# Residue changes in a minibinder against an HPr family phosphocarrier protein from Lachnospiraceae

Target, an HPr family phosphocarrier protein (possibly one domain of it): MKKESIEILAPEGLHARPAGVIVKEAAKFASEIKLAKGAKEVNAKKLISVLSLGAKKGEVVVLTVEGADEDAAFDKIKTLILEAE

Starting minibinder, 92 residues: SELTVDEFAEIIVDTIYDVAEEYEGDDGDEELDEIVDLIVDDVEDILSPEEERELVAKLRKEAEKVKEEGKTKVVKGLNKVISKIEKRIAKQ

Predicted structure:
């Protein structure tokens, strides 16, 4: 299991475009991938769930990844979150 | 915590607006279709058939409001979501 707090840098937060990119990429991995903000934790493979976090610039999300391909999944999804525009 | 049907509908409408306005021009239709497909997959995985019917009713009301505002691309996106959900319900 890999778990890390990541600050949202995207000016508009995790809105439809970056959320769509994250969700499409997450779906390629067998690992469970979760995003949390505060007490709310969602499946990062579901677009509407990710958008429901309402993650804004400057807020912190927790990325949790667990599975056979967790290292590759964690690295890829973390990169997509940090590089979101 | 689970999303209510109202929250689901609100997020869908906001998402379609964002995509329709951000991707104006030639590339917008392809991006909108990708987002629509992701939305419909979520609906199938998360909502019950009864909740899907309630969602469709709410999205139709929103599409009529948006049509009155002249936001043609947003209406197209909402109608694509509605049509795909209804098609899946009919196969159940």
């Amino acid at each position: 299991m890999k778990k890390e707090s990541i600050e949202i840098l995207a000016p508009e937060g995790l809105h439809a475009r970056p959320a769509g990119v994250i969700v499409k990429e997450a779906a390629k991995f067998a690992s469970e991938i979760k995003l949390a903000k505060g007490a709310k934790e969602v499946n990062a493979k579901k677009l509407i769930s990710v958008l429901s976090l309402g993650a804004k610039k400057g807020e912190v999300v927790v990325l949790t990844v667990e599975g056979a391909d967790e290292d590759a999944a964690f690295d890829k999804i973390k990169t997509l979150i940090l590089e979101a525009e | 915590s689970e999303l209510t049907v109202d929250e689901f509908a609100e997020i869908i409408v906001d998402t379609i607006y964002d995509v329709a306005e951000e991707y104006e021009g030639d590339d917008g239709d392809e991006e909108l279709d990708e987002i629509v497909d992701l939305i419909v997959d979520d609906v199938e995985d998360i909502l019950s058939p009864e909740e899907e019917r309630e969602l469709v009713a709410k999205l139709r009301k929103e599409a009529e409001k948006v049509k009155e505002e002249g936001k043609t691309k947003v209406v197209k996106g909402l109608n694509k979501v509605i049509s795909k959900i209804e098609k899946r319900i009919a196969k159940q």

All structures and effects described here were computed, and none has been tested in the laboratory.

## p.Asp42Ser

The first design replaced Asp42, in the binder's second helix, with serine. Measured against the starting design, which served as the first reference, the change was predicted to be severely harmful. Asp42 had packed against the target's Lys46, Leu47 and Ile48, and its side chain had hydrogen-bonded to the backbone of Leu47 and Ile48. With serine, the model gave no trustworthy placement of the complex, so no new contacts could be read. A likely reason is that serine is shorter and uncharged, and so a poorer partner for Lys46. The starting design remained the reference.

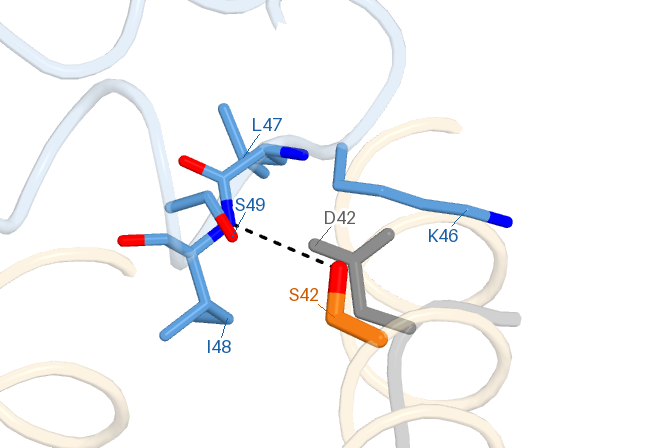
Close-up of p.Asp42Ser, with the old side chain in gray, the new one in orange and the target's Lys46, Leu47, Ile48 and Ser49 in blue. These views use one predicted model apiece and draw its polar contacts as dashes; only those that persist from model to model count as bonds in the text.

## p.Val19Ala and p.Ile35Leu

This design combined p.Val19Ala in the first helix with p.Ile35Leu in the second. Together they were predicted to be harmful. Val19 had made only slight contact with the target's Ala16, and alanine made no lasting contact at all. Ile35 had packed against the target's Leu47, whereas leucine packed against Ala16 instead. The binder's Glu31 gained a salt bridge with the target's Arg17, but this did not offset the loss. Giving up the apolar contact with Leu47 may have contributed, though the pair does not show which change mattered more. The reference was unchanged.

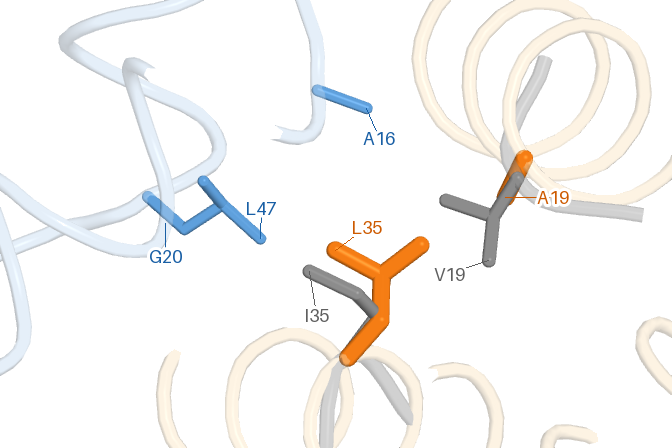
Close-up of p.Ile35Leu and p.Val19Ala, with the target's Ala16, Gly20 and Leu47.

## p.Glu31Ile

Here Glu31, near the start of the second helix, became isoleucine. The change was predicted to be clearly helpful. In the reference, Glu31 had no lasting contact with the target; isoleucine packed against the target's Arg17. The binder's Glu22 lost its salt bridge with that same arginine. The gain suggests that an apolar side chain can rest usefully against the carbon-rich part of the long arginine side chain. This design became the new reference, so Ile31 was carried forward.

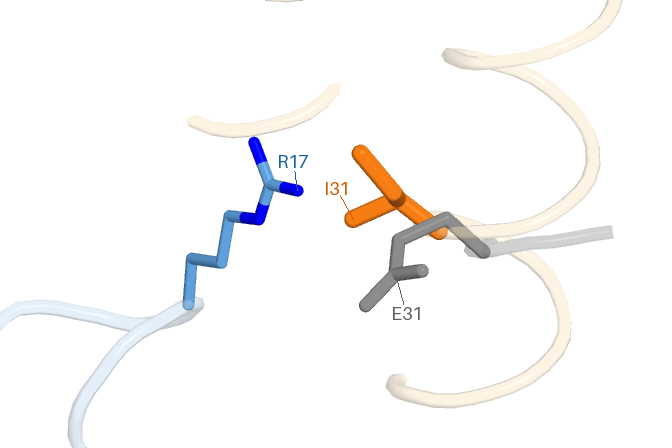
Close-up of p.Glu31Ile, with the target's Arg17.

## p.Tyr23Glu and p.Asp42Ser

This design placed p.Tyr23Glu, in the loop between the first two helices, alongside p.Asp42Ser. The pair was predicted to be severely harmful. Tyr23 had packed against the target's Arg17, and Asp42 had held its contacts with Lys46, Leu47 and Ile48. The model again failed to settle on a believable complex. Because p.Asp42Ser had already been severely harmful by itself in the starting design, it could account for the result, which leaves the effect of glutamate at position 23 unknown. The reference stood.

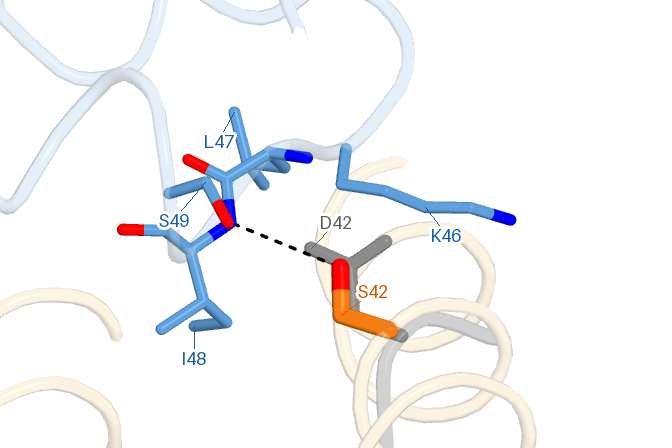
Close-up of p.Asp42Ser, one of this design's two changes, with the target's Lys46, Leu47, Ile48 and Ser49.

## p.Leu3Val

Leu3, in the loop before the first helix, was changed to valine. This was predicted to be harmful. Leucine had packed against the target's Ser52, while valine made only slight contact with Ile48, Ser49 and Ser52. The neighboring Glu2 gained packing on the target's Val42 and a hydrogen bond to Ser49, yet the design still fell behind. Valine's shorter side chain probably reached the target less well. Leu3 was kept in the reference.

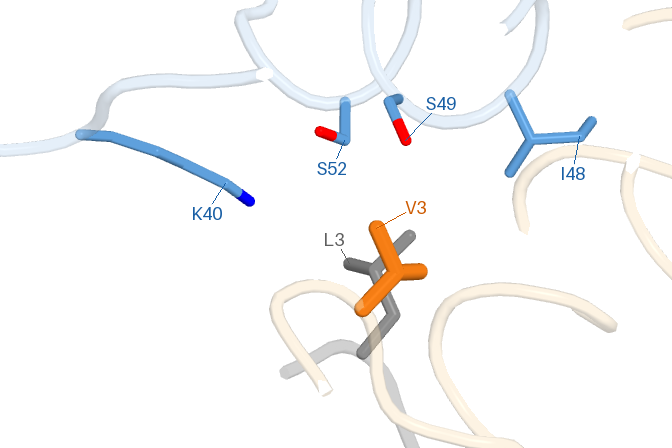
Close-up of p.Leu3Val, with the target's Lys40, Ile48, Ser49 and Ser52.

## p.Thr15Tyr and p.Val19Tyr

Two positions in the first helix, Thr15 and Val19, both received tyrosine. The combination was predicted to be severely harmful. Thr15 had packed against the target's Leu51, and Val19 had lightly touched Ala16. No reliable pose emerged for the new design, so the fate of those contacts is unknown. Two large aromatic rings may simply have been too bulky for this part of the interface, but the changes were not separated. Neither was carried forward.

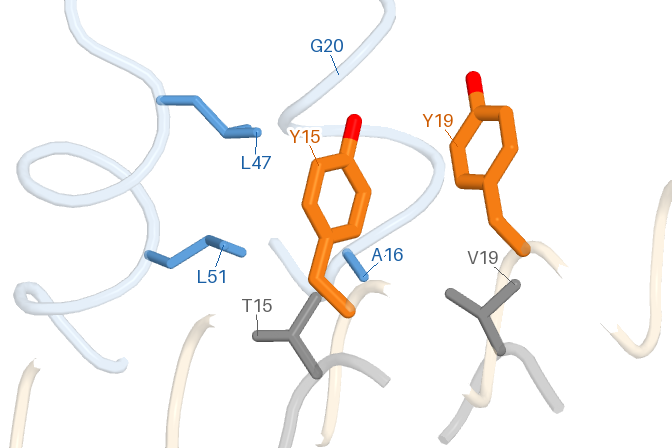
Close-up of p.Thr15Tyr and p.Val19Tyr, with the target's Ala16, Gly20, Leu47 and Leu51.

## p.Glu22Lys and p.Asp42Trp

This design joined p.Glu22Lys, in the loop after the first helix, with p.Asp42Trp in the second helix. Its changes were predicted to be severely harmful together. Glu22 had made slight contact with the target's His15; Asp42 had packed against Lys46, Leu47 and Ile48 and hydrogen-bonded to the backbone of the latter two. The model could not place the new complex with confidence. Tryptophan is large and lacks aspartate's negative charge, a plausible cause of the damage, although the lysine may also have contributed. The reference was retained.

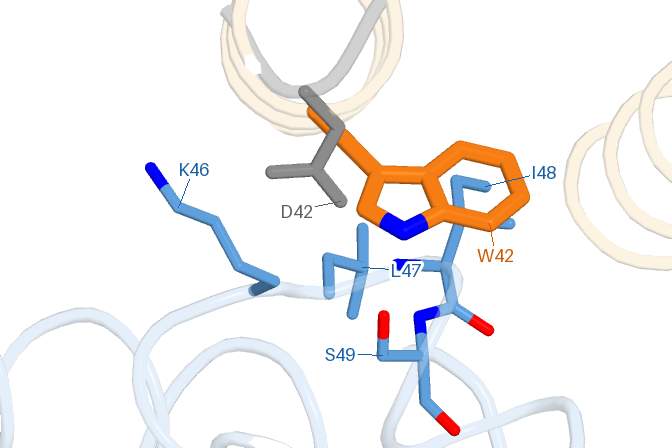
Close-up of p.Asp42Trp, with the variant laid onto the earlier design's pose, and the target's Lys46, Leu47, Ile48 and Ser49.

## p.Tyr23Met and p.Asp45Trp

In this design, p.Tyr23Met in the loop accompanied p.Asp45Trp in the second helix. The two were predicted to be severely harmful. Methionine still packed against the target's Arg17, as tyrosine had. Tryptophan still packed against the target's Lys46, but the salt bridge from Asp45 was gone. Losing that charge pairing is the clearest change in the contacts and may explain the result, though this design alone could not exclude a contribution from methionine. The reference did not change.

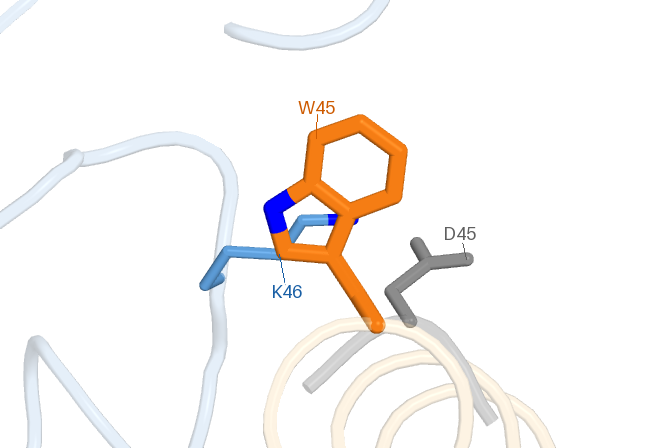
Close-up of p.Asp45Trp, with the target's Lys46.

## p.Ile11Met

Ile11, in the middle of the first helix, was replaced by methionine. The change was predicted to be harmful. Both side chains packed against the same target residues, Ile48, Leu51 and Ser52, so the contacts at this position do not explain the setback. The only other recorded difference was that the binder's Leu38 no longer packed against the target's Lys24. Methionine's greater flexibility might have made the packing less favorable, but that remains a guess. Ile11 stayed in the reference.

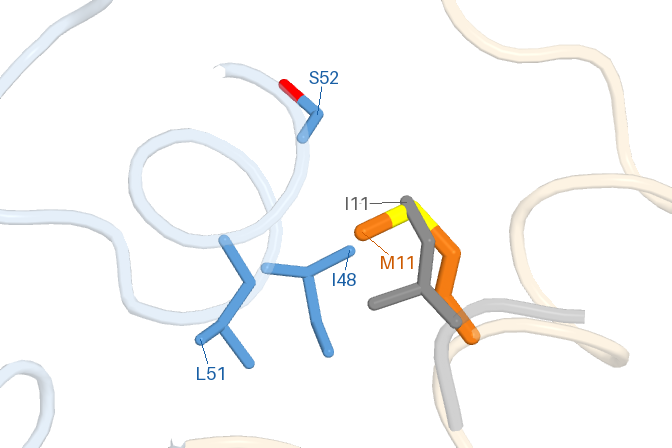
Close-up of p.Ile11Met, with the target's Ile48, Leu51 and Ser52.

## p.Tyr23Arg and p.Ile46Asp

This design paired p.Tyr23Arg in the loop with p.Ile46Asp toward the end of the second helix. As a pair, they were predicted to be clearly helpful. Tyr23 had packed against the target's Arg17, and arginine kept no lasting contact. The binder's Ile46 had only grazed the target's Ser49, whereas the new aspartate formed a salt bridge with the target's Lys46. The binder's Asp42 lost its packing on Leu47. The new pairing of opposite charges may have driven the gain, but the two changes were not tested apart. Both were carried into the new reference.

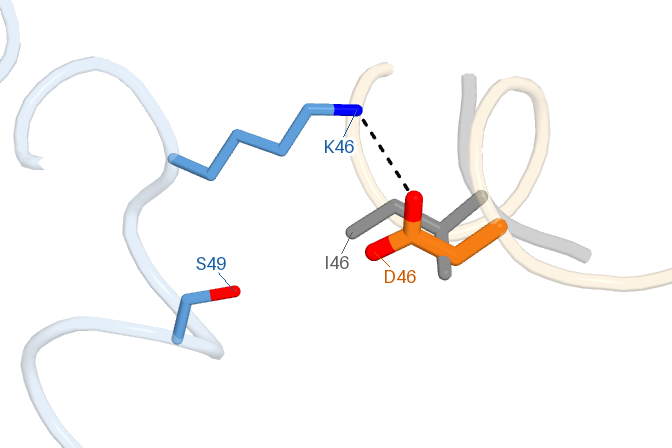
Close-up of p.Ile46Asp, one of this design's two changes, with the target's Lys46 and Ser49.

## p.Leu32Met

Leu32, in the second helix, became methionine. This was predicted to be harmless, leaving the design about level with the reference. Neither side chain had a lasting contact with the target, which fits the absence of any clear effect. The swap also exchanged one apolar residue for another. Leu32 was retained.

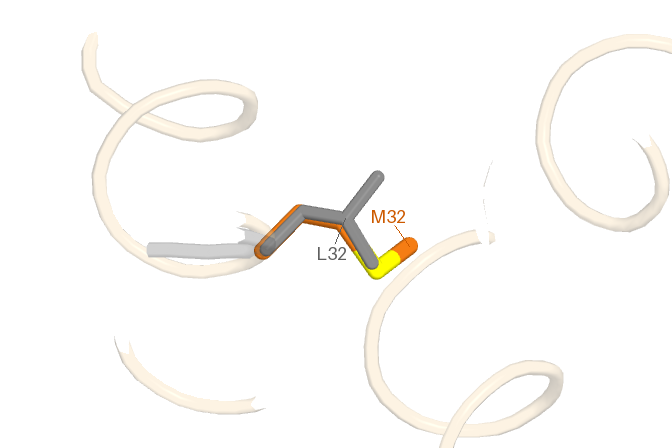
Close-up of p.Leu32Met, with no target residue close enough to be drawn.

## p.Asp45Tyr

Asp45, in the second helix, was changed to tyrosine. By itself, this change was predicted to be severely harmful. Tyrosine still packed against the target's Lys46, but it could not replace the salt bridge that aspartate had made. The result suggests that negative charge matters more here than aromatic surface, even with the binder's Asp46 close by in sequence. Asp45 remained in the reference.

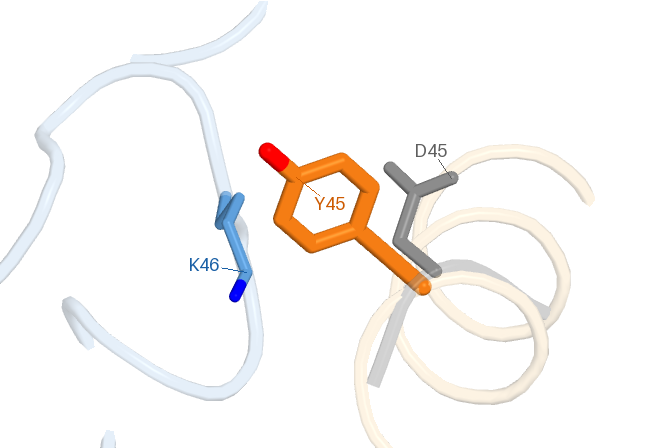
Close-up of p.Asp45Tyr, with the target's Lys46.

## p.Ile31Val

The isoleucine introduced earlier at position 31 was exchanged for valine. The change was predicted to be neutral. Valine packed against the target's Arg17 just as isoleucine had, and the binder's Leu38 gained packing on Gly20. Since both residues are apolar and similar in shape, either may serve against the arginine. Ile31 was kept.

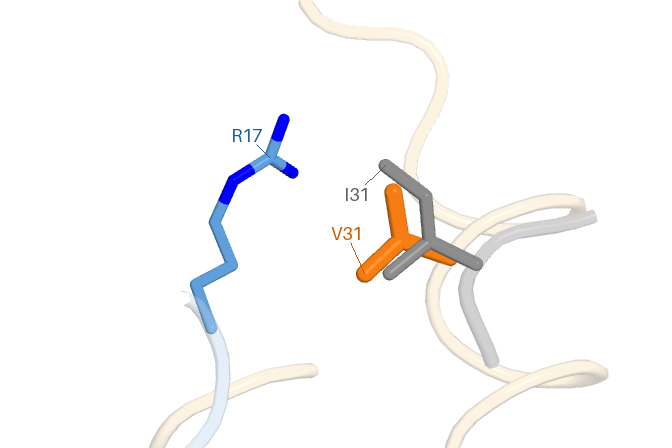
Close-up of p.Ile31Val, with the target's Arg17.

## p.Thr15Ala

Thr15, in the first helix, became alanine. This was predicted to be clearly helpful. Threonine had packed against the target's Leu51; alanine only lightly touched Ala16 and Leu51. Elsewhere, the binder's Asp18 came to pack against the target's His15, and Leu38 against Gly20. The smaller side chain may have let neighboring residues settle closer to the target, outweighing its own lost contact. Ala15 entered the new reference.

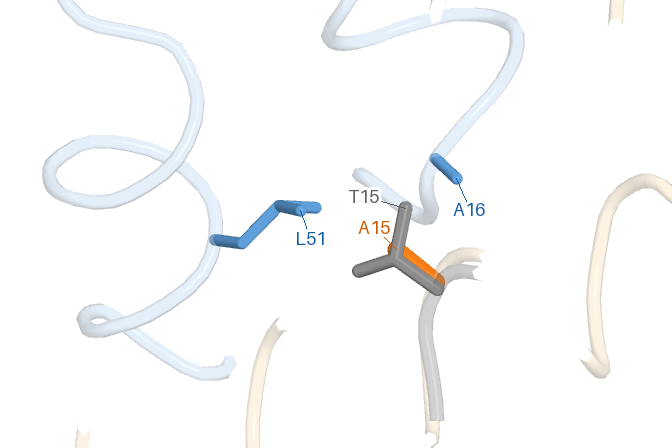
Close-up of p.Thr15Ala, with the target's Ala16 and Leu51.

## p.Ser83Thr

Ser83, in the fourth helix, was changed to threonine. The change was predicted to make no real difference. Neither residue had a lasting contact with the target, and both are small and polar, so a muted effect is unsurprising. The reference kept Ser83.

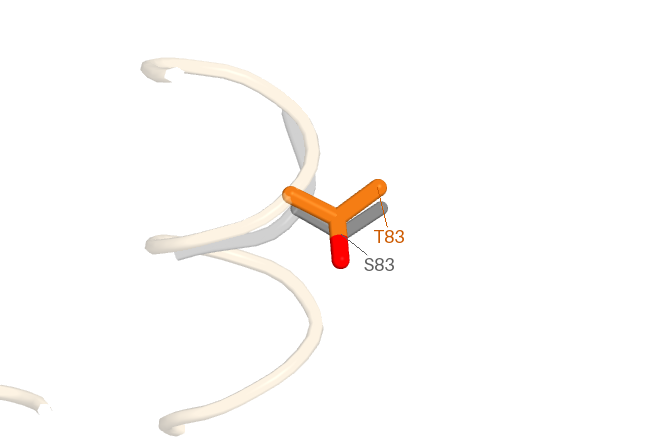
Close-up of p.Ser83Thr, with no target residue close enough to be drawn.

## p.Ile11His and p.Ala15Leu

Two first-helix changes, p.Ile11His and p.Ala15Leu, were made together. They were predicted to be severely harmful. Histidine kept packing on the target's Ile48 and Ser52 but lost Leu51. The new leucine packed against Ala16, Leu47 and Leu51, and the binder's Leu3 gained packing on Ile48. Meanwhile, Asp18 lost its packing on His15 and its hydrogen bonds to His15 and to the backbone of Ala16. More apolar contact therefore did not bring a better design. Leucine's bulk may have disturbed Asp18, but the pair does not isolate the cause. The reference was left as it was.

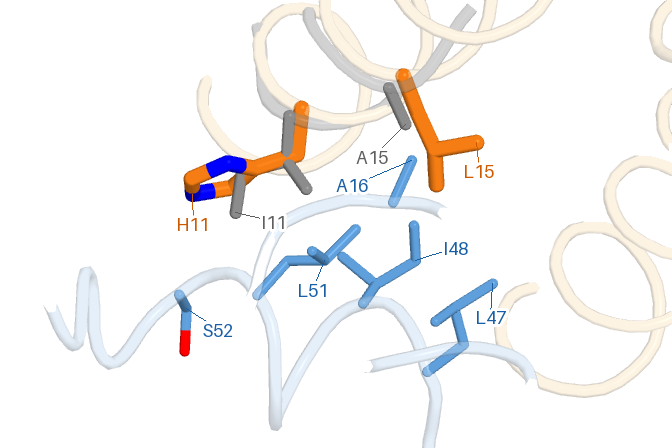
Close-up of p.Ile11His and p.Ala15Leu, with the target's Ala16, Leu47, Ile48, Leu51 and Ser52.

## p.Glu34Thr

Glu34, in the second helix, was replaced by threonine. This was predicted to be harmless. Glutamate had formed a salt bridge with the target's Lys24, while the uncharged threonine barely reached that lysine. The near-equal outcome suggests that this particular charge pairing added little overall. Glu34 nevertheless stayed in the reference.

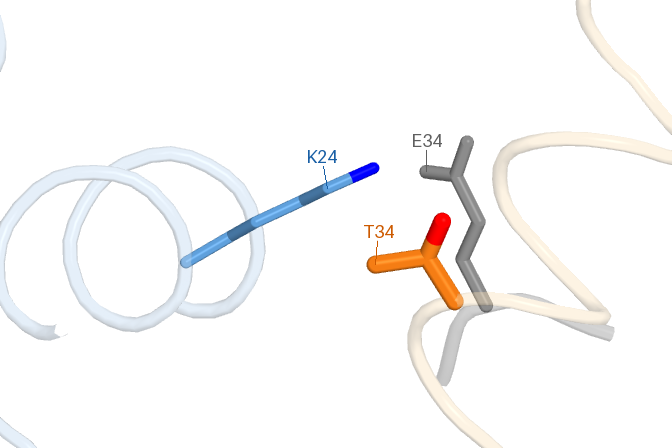
Close-up of p.Glu34Thr, with the target's Lys24.

## p.Ala15Val and p.Asp18Ser

This design combined p.Ala15Val with p.Asp18Ser, both in the first helix. The pair was predicted to be harmful. Valine packed against the target's Leu51, where alanine had made only slight contact. Asp18 had packed against His15 and Ala16 and hydrogen-bonded to His15 and the backbone of Ala16; serine only lightly touched Ala16. The binder's Leu38 also lost its packing on Gly20. Loss of the larger, charged aspartate offers a reasonable explanation, although valine's share is unresolved. Neither change was adopted.

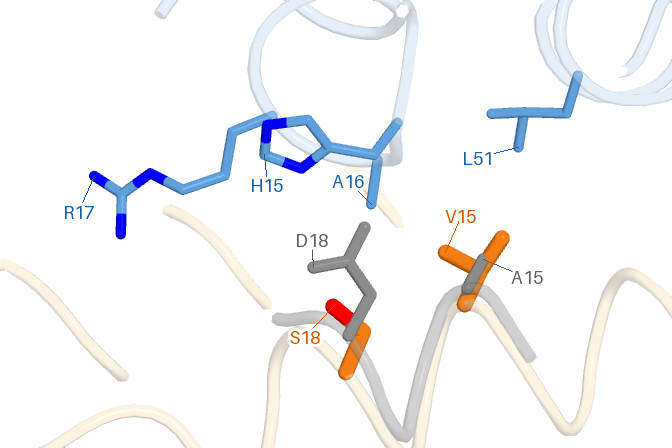
Close-up of p.Asp18Ser and p.Ala15Val, with the target's His15, Ala16, Arg17 and Leu51.

## The best design

The best design carried p.Glu31Ile, p.Tyr23Arg, p.Ile46Asp and p.Thr15Ala. Taken together, these changes were predicted to be a large improvement over the starting design, and the model placed the complex with confidence.

Best design: SELTVDEFAEIIVDAIYDVAEEREGDDGDEILDEIVDLIVDDVEDDLSPEEERELVAKLRKEAEKVKEEGKTKVVKGLNKVISKIEKRIAKQ

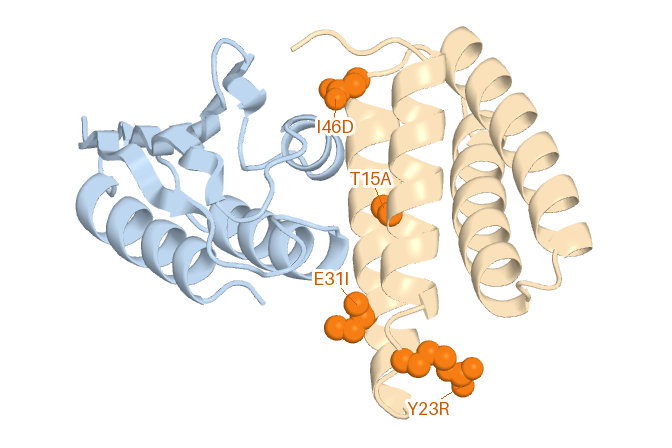
The whole final complex, with the target in pale blue, the binder in pale orange and the side chains that differ from the start shown as orange spheres.

## What this target wants from a binder

The predictions favor a negatively charged patch on the binder's second helix, facing the target's Lys46. Asp42 and Asp45 are its best-supported members: each had a single replacement that was severely harmful, serine at 42 and tyrosine at 45. Tryptophan also fared badly at both positions, though always with a second change. Asp46 adds another salt bridge to Lys46, but its benefit was seen only together with Arg23.

Beside this patch, the target's Ile48, Leu51 and Ser52 favor well-fitted apolar side chains. Leu3 and Ile11 suited them better than valine and methionine, respectively. Phe8, which packs on Ile48, and Leu38, which packs on Gly20, Val23 and Leu47, appear to support the same surface but were never varied. Ile35 also contacts Leu47, and its replacement was tested only as part of a pair.

Near the target's Arg17, position 31 favors an apolar residue, with isoleucine and valine about equal. Position 15 favors small alanine over threonine; tyrosine, leucine and valine appeared only in harmful pairs, so caution about bulk there is reasonable but not proven. Asp18 is probably worth keeping for its contacts with His15 and Ala16, again with the doubt that comes from paired changes.

Not every contact carries equal weight. The salt bridge from Glu34 to Lys24 could be lost without a clear penalty, and conservative swaps at positions 32 and 83, away from the target, changed little. The predictions advise against giving up the acids facing Lys46 for aromatic packing, and against judging a change by its added contacts alone.